A phenylalanine on one of the target's helices lies in the middle of this binding site, with a short strand and several acidic side chains nearby. The target is a nucleotidyltransferase domain-containing protein from the Terrabacteria group, possibly just one domain of it, and the binder is a nanobody. All structures and effects here are a model's predictions, plausible but untested by experiment.

Target: MSSEKGKGEQVATKLPEGDLLQRILEKIVRGYAPERVILFGSYAYGEPRPESDIDLLIIKETERRPLERWVELKRLLRDRNRLIAVSPLVYTPEEVRERLAMGDMFLEEVLKSGEVLYERPSGSRQ

Starting nanobody: EVQLVESGGGLVQAGGSLRLSCVASGIILSPNLTAWYRQPPGNERDWVATIISRRTFYADSVKGRFTVSRDNAKNTLYLQMNSLEPEDTATYYCWDFRNQIWGQGTLVTVSS

Computed backbone of the complex, before any changes:
Amino acid sequence: MSSEKGKGEQVATKLPEGDLLQRILEKIVRGYAPERVILFGSYAYGEPRPESDIDLLIIKETERRPLERWVELKRLLRDRNRLIAVSPLVYTPEEVRERLAMGDMFLEEVLKSGEVLYERPSGSRQ
Amino acid sequence: EVQLVESGGGLVQAGGSLRLSCVASGIILSPNLTAWYRQPPGNERDWVATIISRRTFYADSVKGRFTVSRDNAKNTLYLQMNSLEPEDTATYYCWDFRNQIWGQGTLVTVSS
């Protein structure tokens, strides 16, 4: 159900419909206040299928445990009417550095080739 | 409780092969975000391989010798290790990228 208005005009098929992704991003930015949100996976690099999740790497300074972060985002993004699943992964800046120091090429690819959807301006932390 | 359990390690002579398995129990999960790491004796834990969706990634030191794969029906991650060298001696760990948990580890010892 990709294009109601421009049937057959969506030549850029790597992203979910802009309205859906923008609403998801707005909820995350307003409700979670992350440092950065990066789209990866089939919606960023490939040809998403109807069953494909929207894969997001969310970088957020937090003292919460990883499971707690995931639960918080699931609650924030709850939407009974949305058919496309959102798969958030939340890492702190330090955790990202630790993975990269261990040589994790997957995370390196996400940071280099993923689509940055949001990055907090340096003056807006207050 | 979420638990990752590795198995398949053991003693093998150089040039041999082993297949490691990692079973994710109690995890309601993303089978797409699973990786292998290893910790050689006296050293830090290093990344070995990752499989996500249909893409695989390997450390340079294991390219061409190791193959990561996943059986989604069994929720099991595998690491096929061929042409083993003494430098591959390590405890091998499975990693859950979403939940950031380690498995218990399985020891691989490669003798010359």
């Amino acid at each position: 159900m990709s294009s109601e208005k421009g049937k057959g005009e969506q030549v850029a098929t790597k992203l979910p419909e802009g309205d859906l992704l923008q609403r998801i991003l707005e909820k995350i930015v307003r409700g979670y206040a992350p440092e950065r949100v990066i789209l990866f996976g089939s919606y960023a690099y490939g040809e998403p299928r109807p069953e494909s999740d929207i894969d997001l790497l969310i970088i957020k300074e937090t003292e919460r445990r990883p499971l707690e972060r995931w639960v918080e985002l699931k609650r924030l993004l709850r939407d009974r009417n949305r058919l496309i699943a959102v798969s958030p992964l939340v890492y702190t800046p330090e955790e990202v550095r630790e993975r990269l120091a261990m040589g994790d090429m997957f995370l390196e690819e996400v940071l280099k080739s993923g689509e940055v959807l949001y990055e907090r301006p340096s003056g807006s932390r207050q | 409780e979420v638990q990752l359990v590795e198995s398949g390690g053991g003693l093998v002579q150089a040039g041999g092969s082993l297949r490691l398995s990692c079973v994710a129990s109690g995890i309601i999960l993303s089978p797409n975000l699973t990786a292998w790491y290893r910790q050689p004796p006296g050293n830090e834990r290093d990344w070995v391989a990752t499989i996500i969706s249909r893409r695989t990634f390997y450390a340079d030191s294991v390219k061409g010798r190791f193959t990561v794969s996943r059986d989604n029906a069994k929720n099991t991650l595998y690491l096929q290790m061929n042409s083993l060298e003494p430098e591959d001696t390590a405890t091998y760990y499975c990693w859950d990228f979403r939940n950031q948990i380690w498995g218990q580890g399985t020891l691989v010892t490669v003798s010359s």

Numbering runs sequentially along each chain, without an antibody scheme. At the start, the binder's CDR2 and CDR3 loops meet over that phenylalanine, target Phe106, while its framework covers target Arg99 and Met102. Every mutation is made in the binder, and each variant is compared with the parent sequence, the best design up to that point.

## Positions 50 and 97

Problem: Thr50 in CDR2 rests on target Phe106. Phe97 in CDR3 touches target Leu89, Tyr91 and Phe106, and its backbone hydrogen-bonds to Tyr91. What does Thr50Ile + Phe97Tyr do?

Solution: It is predicted to destabilize the complex severely, and no reliable pose emerges. Both side chains grow, so crowding near target Phe106 is possible, but neither can be singled out.

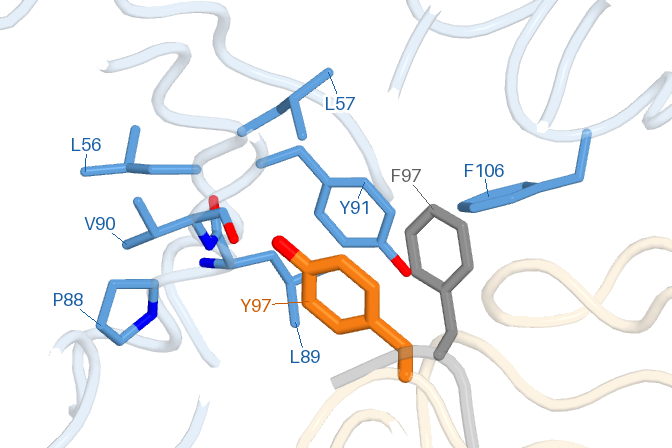
Phe97Tyr overlaid on the parent's pose near target Leu89, Tyr91 and Phe106, with the old side chain gray, the new one orange and target residues blue. These views use one predicted model apiece and draw its polar contacts as dashes; the text follows the consensus of the predictions, so the two can differ.

## Histidine at 55

Problem: Arg55 in CDR2 forms a salt bridge with target Glu109. How does Arg55His fare?

Solution: Strong destabilization is predicted, and the binder finds no convincing placement. Histidine is shorter and mostly uncharged, but without a pose it is unclear whether the charge or the ring matters.

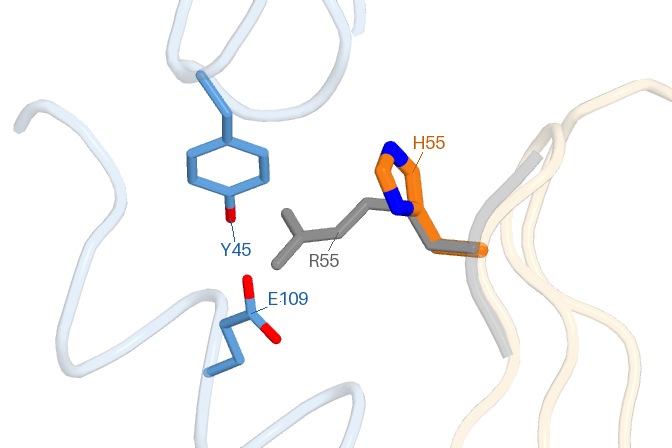
Arg55His overlaid on the parent's pose beside target Tyr45 and Glu109.

## Methionine at 97

Problem: What happens when Phe97Met replaces the ring lying against target Leu89, Tyr91 and Phe106?

Solution: The mutation is predicted to stabilize the complex greatly, and the variant becomes the parent sequence. Met97 touches target Leu89, while binder Gln100 loses its hydrogen bond to the backbone of target Val90. A flexible chain may settle more easily here, but these contacts do not explain the gain.

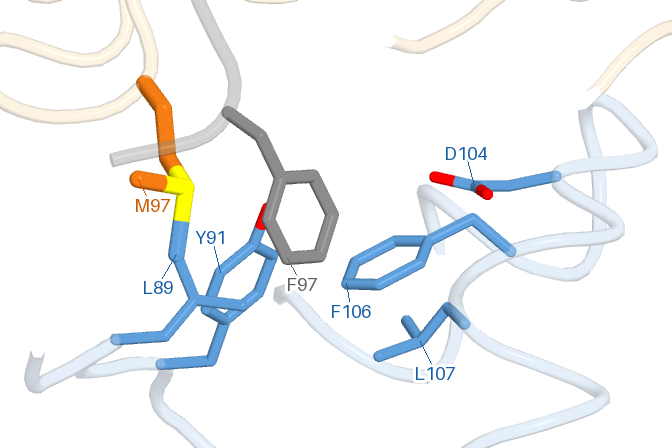
Phe97Met among target Leu89, Tyr91 and Phe106.

## Positions 32, 52, 99 and 100

Problem: Asn32 in CDR1 has no lasting contact, and Ile52 in CDR2 touches target Phe40 and Phe106. In CDR3, Asn99 grazes target Pro66 and Leu67, while Gln100 touches Pro66 and hydrogen-bonds to target Glu95. What follows from Asn32Pro + Ile52Phe + Asn99His + Gln100Met?

Solution: Together they are predicted to stabilize the complex, and all four carry forward. Phe52 adds target Asp55 to its neighbors, and Met100 lies against target Pro66, Tyr91 and Glu95. Pro32 and His99 remain peripheral. Broader nonpolar packing is a plausible cause, though the credit cannot be divided.

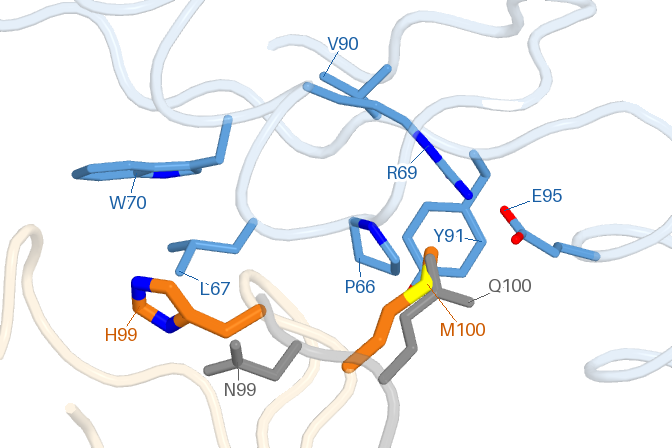
Gln100Met + Asn99His near target Pro66, Leu67, Tyr91 and Glu95.

## Positions 29, 30, 58 and 97

Problem: In CDR1, Leu29 contacts target Leu67 and Trp70, and Ser30 brushes Trp70. Tyr58 in CDR2 skims target Met105. In this parent, Met97 touches target Phe106 and makes a backbone hydrogen bond to target Tyr91. What about Leu29Ala + Ser30Gly + Tyr58Leu + Met97Arg?

Solution: The complex is predicted to be heavily destabilized. Ala29 and Gly30 reach only target Trp70, Leu58 has no regular partner, and Arg97 touches target Leu89 without the backbone bond. Placing a charge among nonpolar residues may be costly, on top of the lost packing.

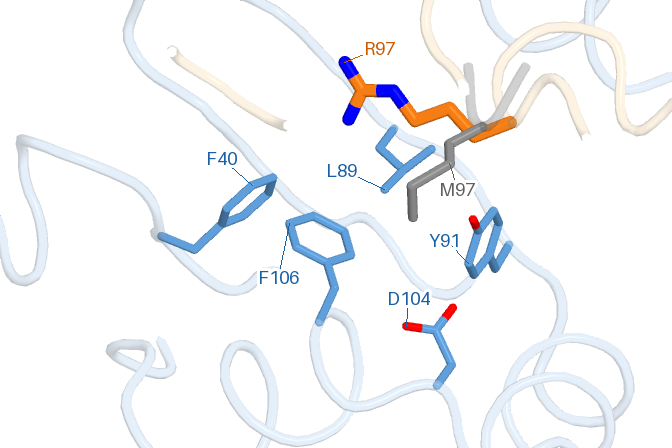
Met97Arg near target Leu89, Tyr91, Asp104 and Phe106.

## Positions 30, 50, 57 and 98

Problem: Ser30 brushes target Trp70, Thr50 sits on target Phe106, Phe57 in CDR2 covers Phe106 and target Glu109, and Arg98 in CDR3 touches target Leu89. What is the effect of Ser30Asp + Thr50Lys + Phe57Pro + Arg98Tyr?

Solution: The model predicts major destabilization and gives no dependable pose. Lysine could bury a charge against target Phe106, and proline removes an aromatic ring and a backbone hydrogen-bond donor. Any of the four might contribute.

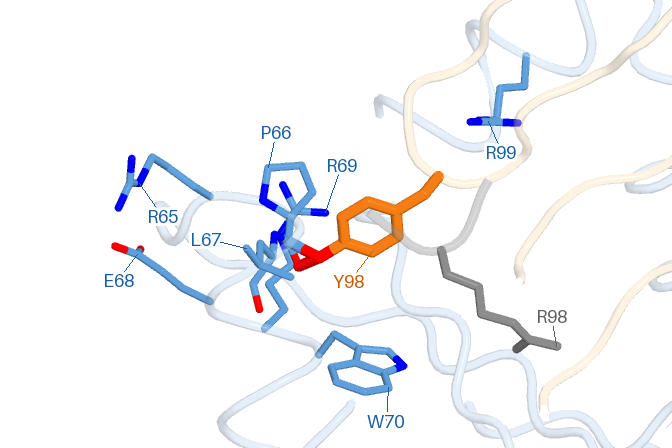
Arg98Tyr near target Pro66, Leu67, Arg69 and Trp70.

## Positions 55 and 57

Problem: Arg55 pairs with target Glu109, and Phe57 lies across Glu109 and target Phe106. How does the complex respond to Arg55Ala + Phe57Leu?

Solution: A large destabilization is predicted, with no trustworthy arrangement of the chains. Leucine may cover this helix less well than a flat ring, though its effect cannot be separated from alanine's.

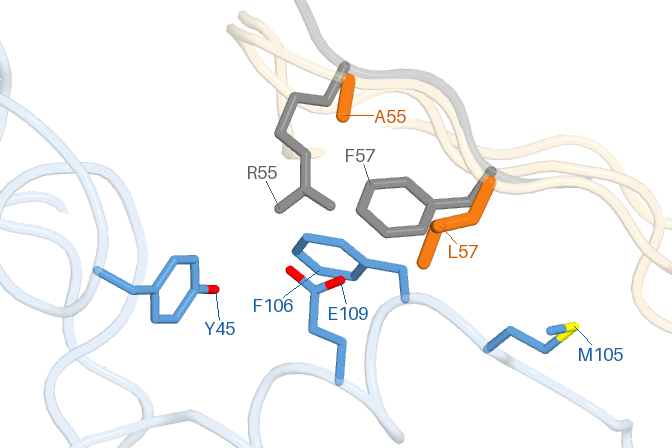
Phe57Leu + Arg55Ala overlaid on the parent's pose by target Met105, Phe106 and Glu109.

## Proline at 98

Problem: Arg98 leans on target Leu89. What does Arg98Pro change?

Solution: Predicted stability is about the same, and the parent sequence stays. Pro98 still touches target Leu89. Binder Ser30 gains hydrogen bonds to target Trp70 and Ser87, and binder Pro31 meets Ser87. The arginine's charge appears dispensable here, or CDR1 compensates.

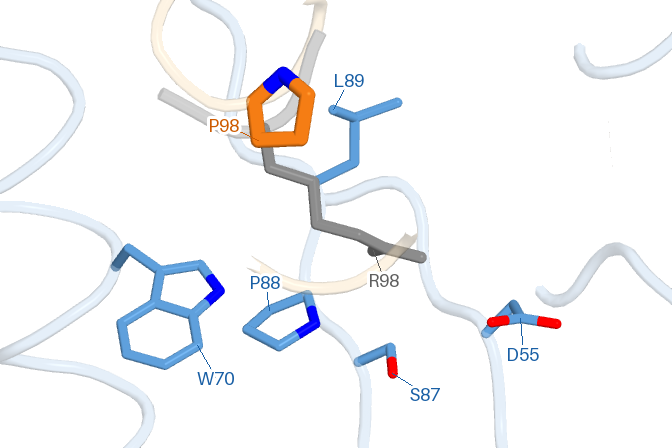
Arg98Pro near target Trp70, Ser87, Pro88 and Leu89.

## Phenylalanine at 100

Problem: Met100 fits against target Pro66, Tyr91 and Glu95. What comes of Met100Phe?

Solution: This mutation is predicted to destabilize the complex. Phe100 has the same neighbors, so the contacts alone give no explanation. A rigid ring may follow this surface less closely than methionine.

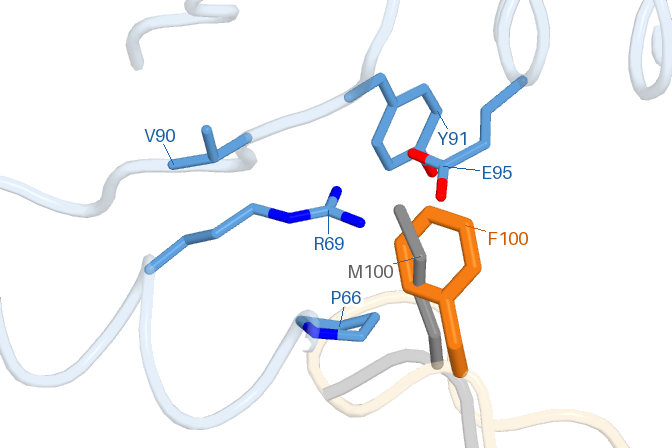
Met100Phe beside target Pro66, Tyr91 and Glu95.

## Positions 29 and 97

Problem: Leu29 touches target Leu67 and Trp70. Met97 touches target Phe106, with its backbone bonded to target Tyr91. How does Leu29Phe + Met97Tyr compare?

Solution: The pair is predicted to stabilize the complex and enters the parent sequence. Both positions keep their contacts, and Tyr97 also packs against and hydrogen-bonds to target Asp104. Elsewhere, binder Arg98 forms a salt bridge with target Asp55, binder Pro31 meets target Asp53, and binder Trp102 meets target Arg99.

Tyrosine may suit this spot by offering a ring to target Phe106 and a hydroxyl to Asp104, although Phe29 could share the credit. Its earlier failure may therefore reflect Ile50 or the different parent.

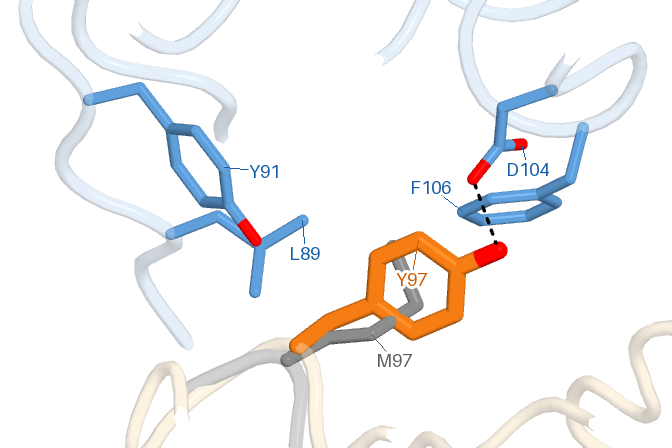
Met97Tyr among target Leu89, Tyr91, Asp104 and Phe106.

## Positions 29, 57, 97 and 98

Problem: Phe29 contacts target Leu67 and Trp70, Phe57 covers target Phe106 and Glu109, and Tyr97 engages target Tyr91, Asp104 and Phe106. Arg98 pairs with target Asp55, bonds to the backbone of target Pro88 and touches target Leu89. What does Phe29Tyr + Phe57Leu + Tyr97Leu + Arg98Met do?

Solution: It is predicted to destabilize the complex sharply, leaving no credible pose. Removing both rings from target Phe106 is a possible cause, alongside the loss of Arg98's polar bonds.

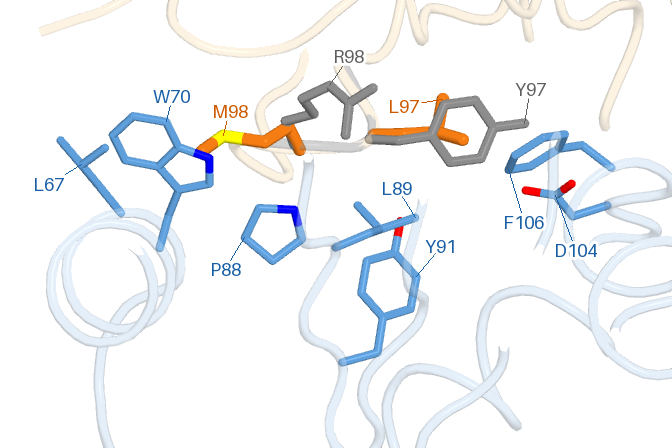
Arg98Met + Tyr97Leu near target Pro88, Leu89, Tyr91, Asp104 and Phe106.

## Positions 55 and 100

Problem: Arg55 pairs with target Glu109, while Met100 contacts target Pro66, Tyr91 and Glu95. What results from Arg55Lys + Met100Gly?

Solution: The prediction is a destabilized complex. Lys55 preserves the salt bridge, whereas Gly100 only grazes target Pro66. Lost packing at 100 is the likelier cause.

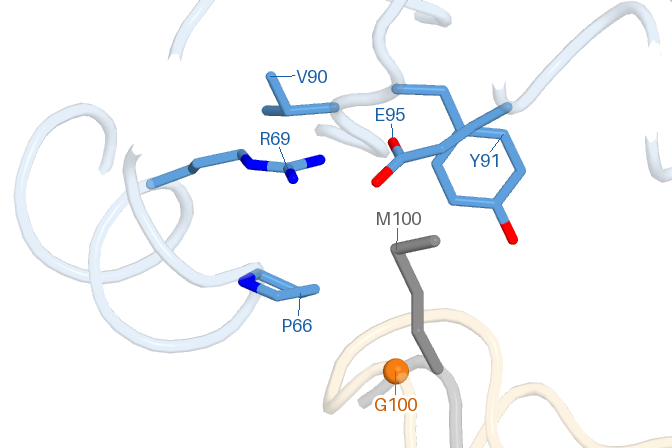
Met100Gly near target Pro66, Tyr91 and Glu95.

## Serine at 55

Problem: What happens when Arg55Ser replaces the salt-bridge partner of target Glu109?

Solution: Little change in stability is predicted, so Arg55 is retained. Ser55 makes no consistent contact, and binder Arg98 loses its bridge to target Asp55. Neither charge pair seems essential in this parent, which cautions against blaming the histidine and alanine results on lost charge alone.

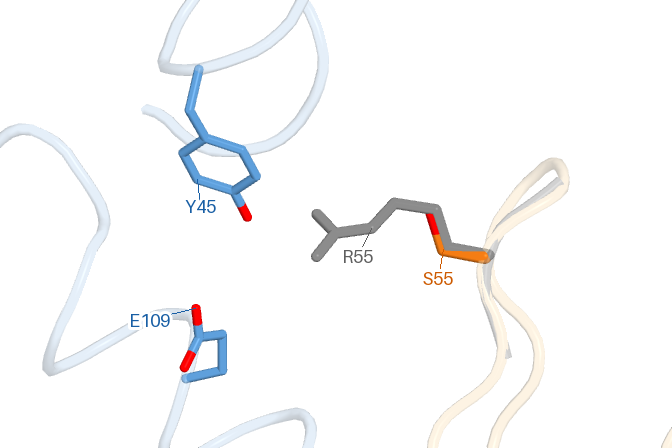
Arg55Ser beside target Tyr45 and Glu109.

## Arginine at 31

Problem: Pro31 in CDR1 rests against target Asp53. How does Pro31Arg fare?

Solution: The complex is predicted to be about as stable as before, and Pro31 stays. Arg31 forms salt bridges with target Asp53 and Asp55. The cost of shedding water and immobilizing a long side chain may cancel their benefit.

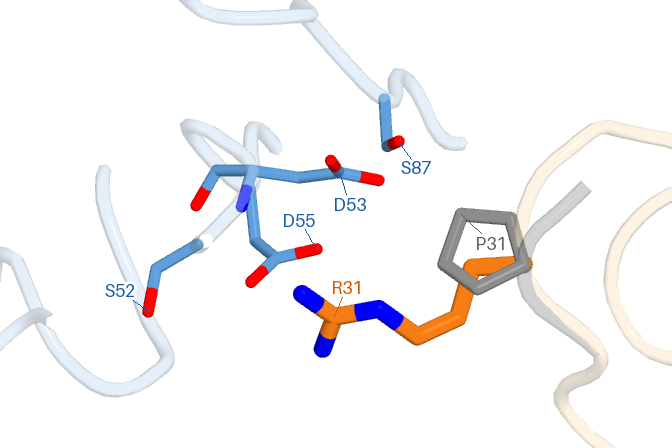
Pro31Arg near target Asp53, Asp55 and Ser87.

## Positions 29, 50, 52 and 99

Problem: Phe29 touches target Leu67 and Trp70, Thr50 touches target Phe106, Phe52 spans target Phe40, Gly41, Asp55 and Phe106, and His99 skims target Pro66. What is the effect of Phe29Lys + Thr50Val + Phe52Lys + His99Ile?

Solution: No appreciable shift in stability is predicted, and the parent sequence stands. Lys29 loses contact, Val50 and Lys52 both touch target Phe106, and Lys52 pairs with target Asp55. Ile99 reaches target Leu67, and binder Arg98 meets target Trp70 while giving up its salt bridge. Binder Pro31 leaves target Asp53, and binder Tyr37 loses its bond to target Asp104. Gains and losses may balance.

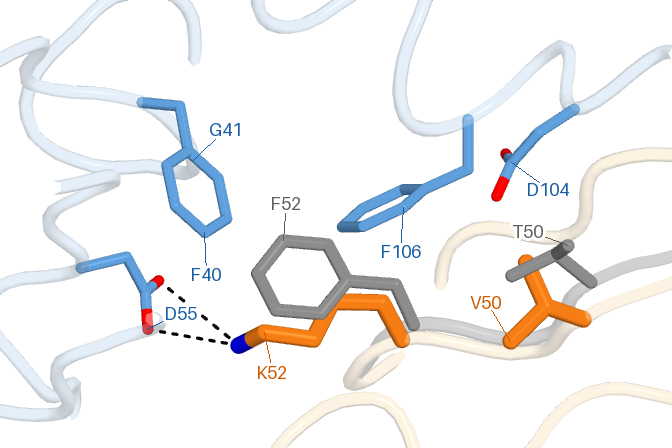
Phe52Lys + Thr50Val near target Phe40, Asp55 and Phe106.

## Positions 97 and 100

Problem: Tyr97 bonds to target Tyr91 and Asp104 and touches target Phe106. Met100 contacts target Pro66, Tyr91 and Glu95. What follows from Tyr97Leu + Met100Gln?

Solution: These mutations are predicted to destabilize the complex. Leu97 keeps target Tyr91 and Phe106 but loses Asp104. Gln100 hydrogen-bonds to target Glu95 and the Val90 backbone, and binder Arg98 to target Ser87, while binder Pro31, Leu33 and Phe52 each lose some packing. The new polar bonds apparently cannot make up for the losses.

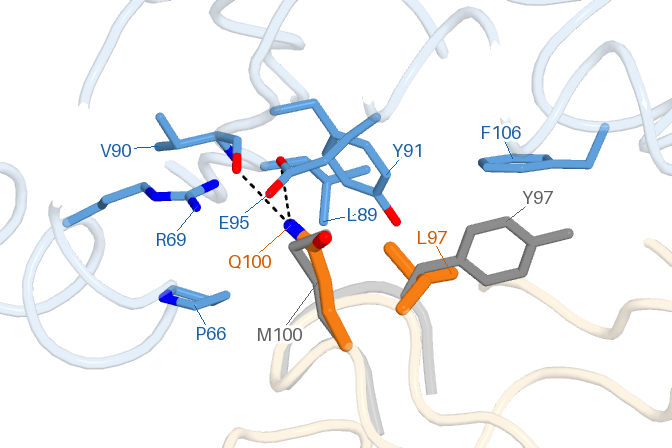
Met100Gln + Tyr97Leu near target Val90, Tyr91, Glu95 and Phe106.

## Positions 33 and 97

Problem: Leu33 in CDR1 touches target Leu89 and Phe106, and Tyr97 engages target Tyr91, Asp104 and Phe106. What does Leu33Val + Tyr97Val do?

Solution: Pronounced destabilization is predicted. Val33 loses contact, and Val97 touches only target Leu89 and Tyr91, without hydrogen bonds. Binder Arg98 trades its salt bridge for a bond to target Ser87, and binder Pro31 and Phe52 lose some packing. Both valines are probably too short to cover target Phe106.

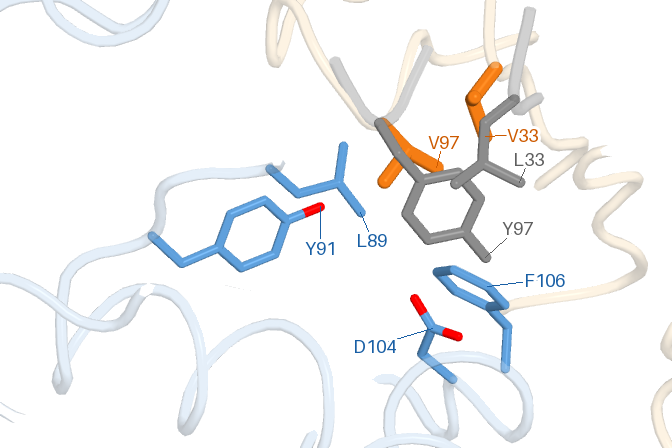
Tyr97Val + Leu33Val near target Leu89, Tyr91, Asp104 and Phe106.

## What the target wants

The best design carries Leu29Phe + Asn32Pro + Ile52Phe + Phe97Tyr + Asn99His + Gln100Met. It has a confidently modelled interface and is predicted to form a far more stable complex than the starting nanobody.

Final nanobody: EVQLVESGGGLVQAGGSLRLSCVASGIIFSPPLTAWYRQPPGNERDWVATIFSRRTFYADSVKGRFTVSRDNAKNTLYLQMNSLEPEDTATYYCWDYRHMIWGQGTLVTVSS

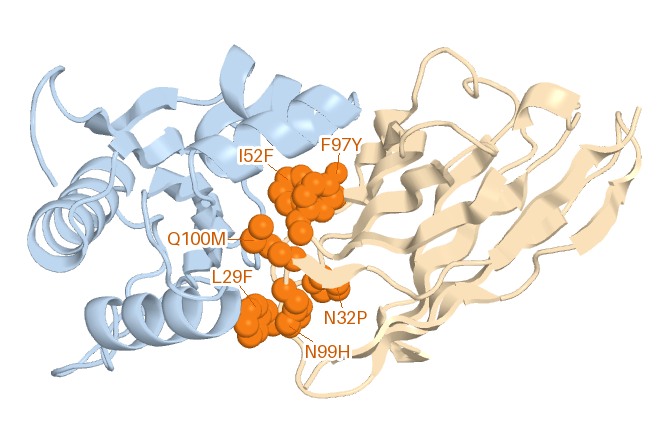
The final complex, with the target pale blue, the binder pale orange and side chains that differ from the start as orange spheres.

The predictions favor enclosing target Phe106 with binder Leu33, Thr50, Phe52, Phe57 and Tyr97. Position 97 does best, alongside Phe29, as a tyrosine that also bonds to target Asp104 and Tyr91. Position 100 favors flexible, nonpolar methionine against target Pro66, Tyr91 and Glu95. Framework Tyr37, Trp47 and Trp102, with Trp95 of CDR3, hold the target stretch from Arg99 to Met105, though none is varied here.

There is more latitude at 29, 31, 52, 55, 98 and 99, and adding or removing a salt bridge often leaves predicted stability much the same. The predictions argue against phenylalanine at 100 and, in the starting design, histidine at 55. On the weaker evidence of combined mutations, they also discourage replacing Phe57, shortening Leu33, putting glycine or glutamine at 100, enlarging or charging position 50, and using valine, leucine or arginine at 97.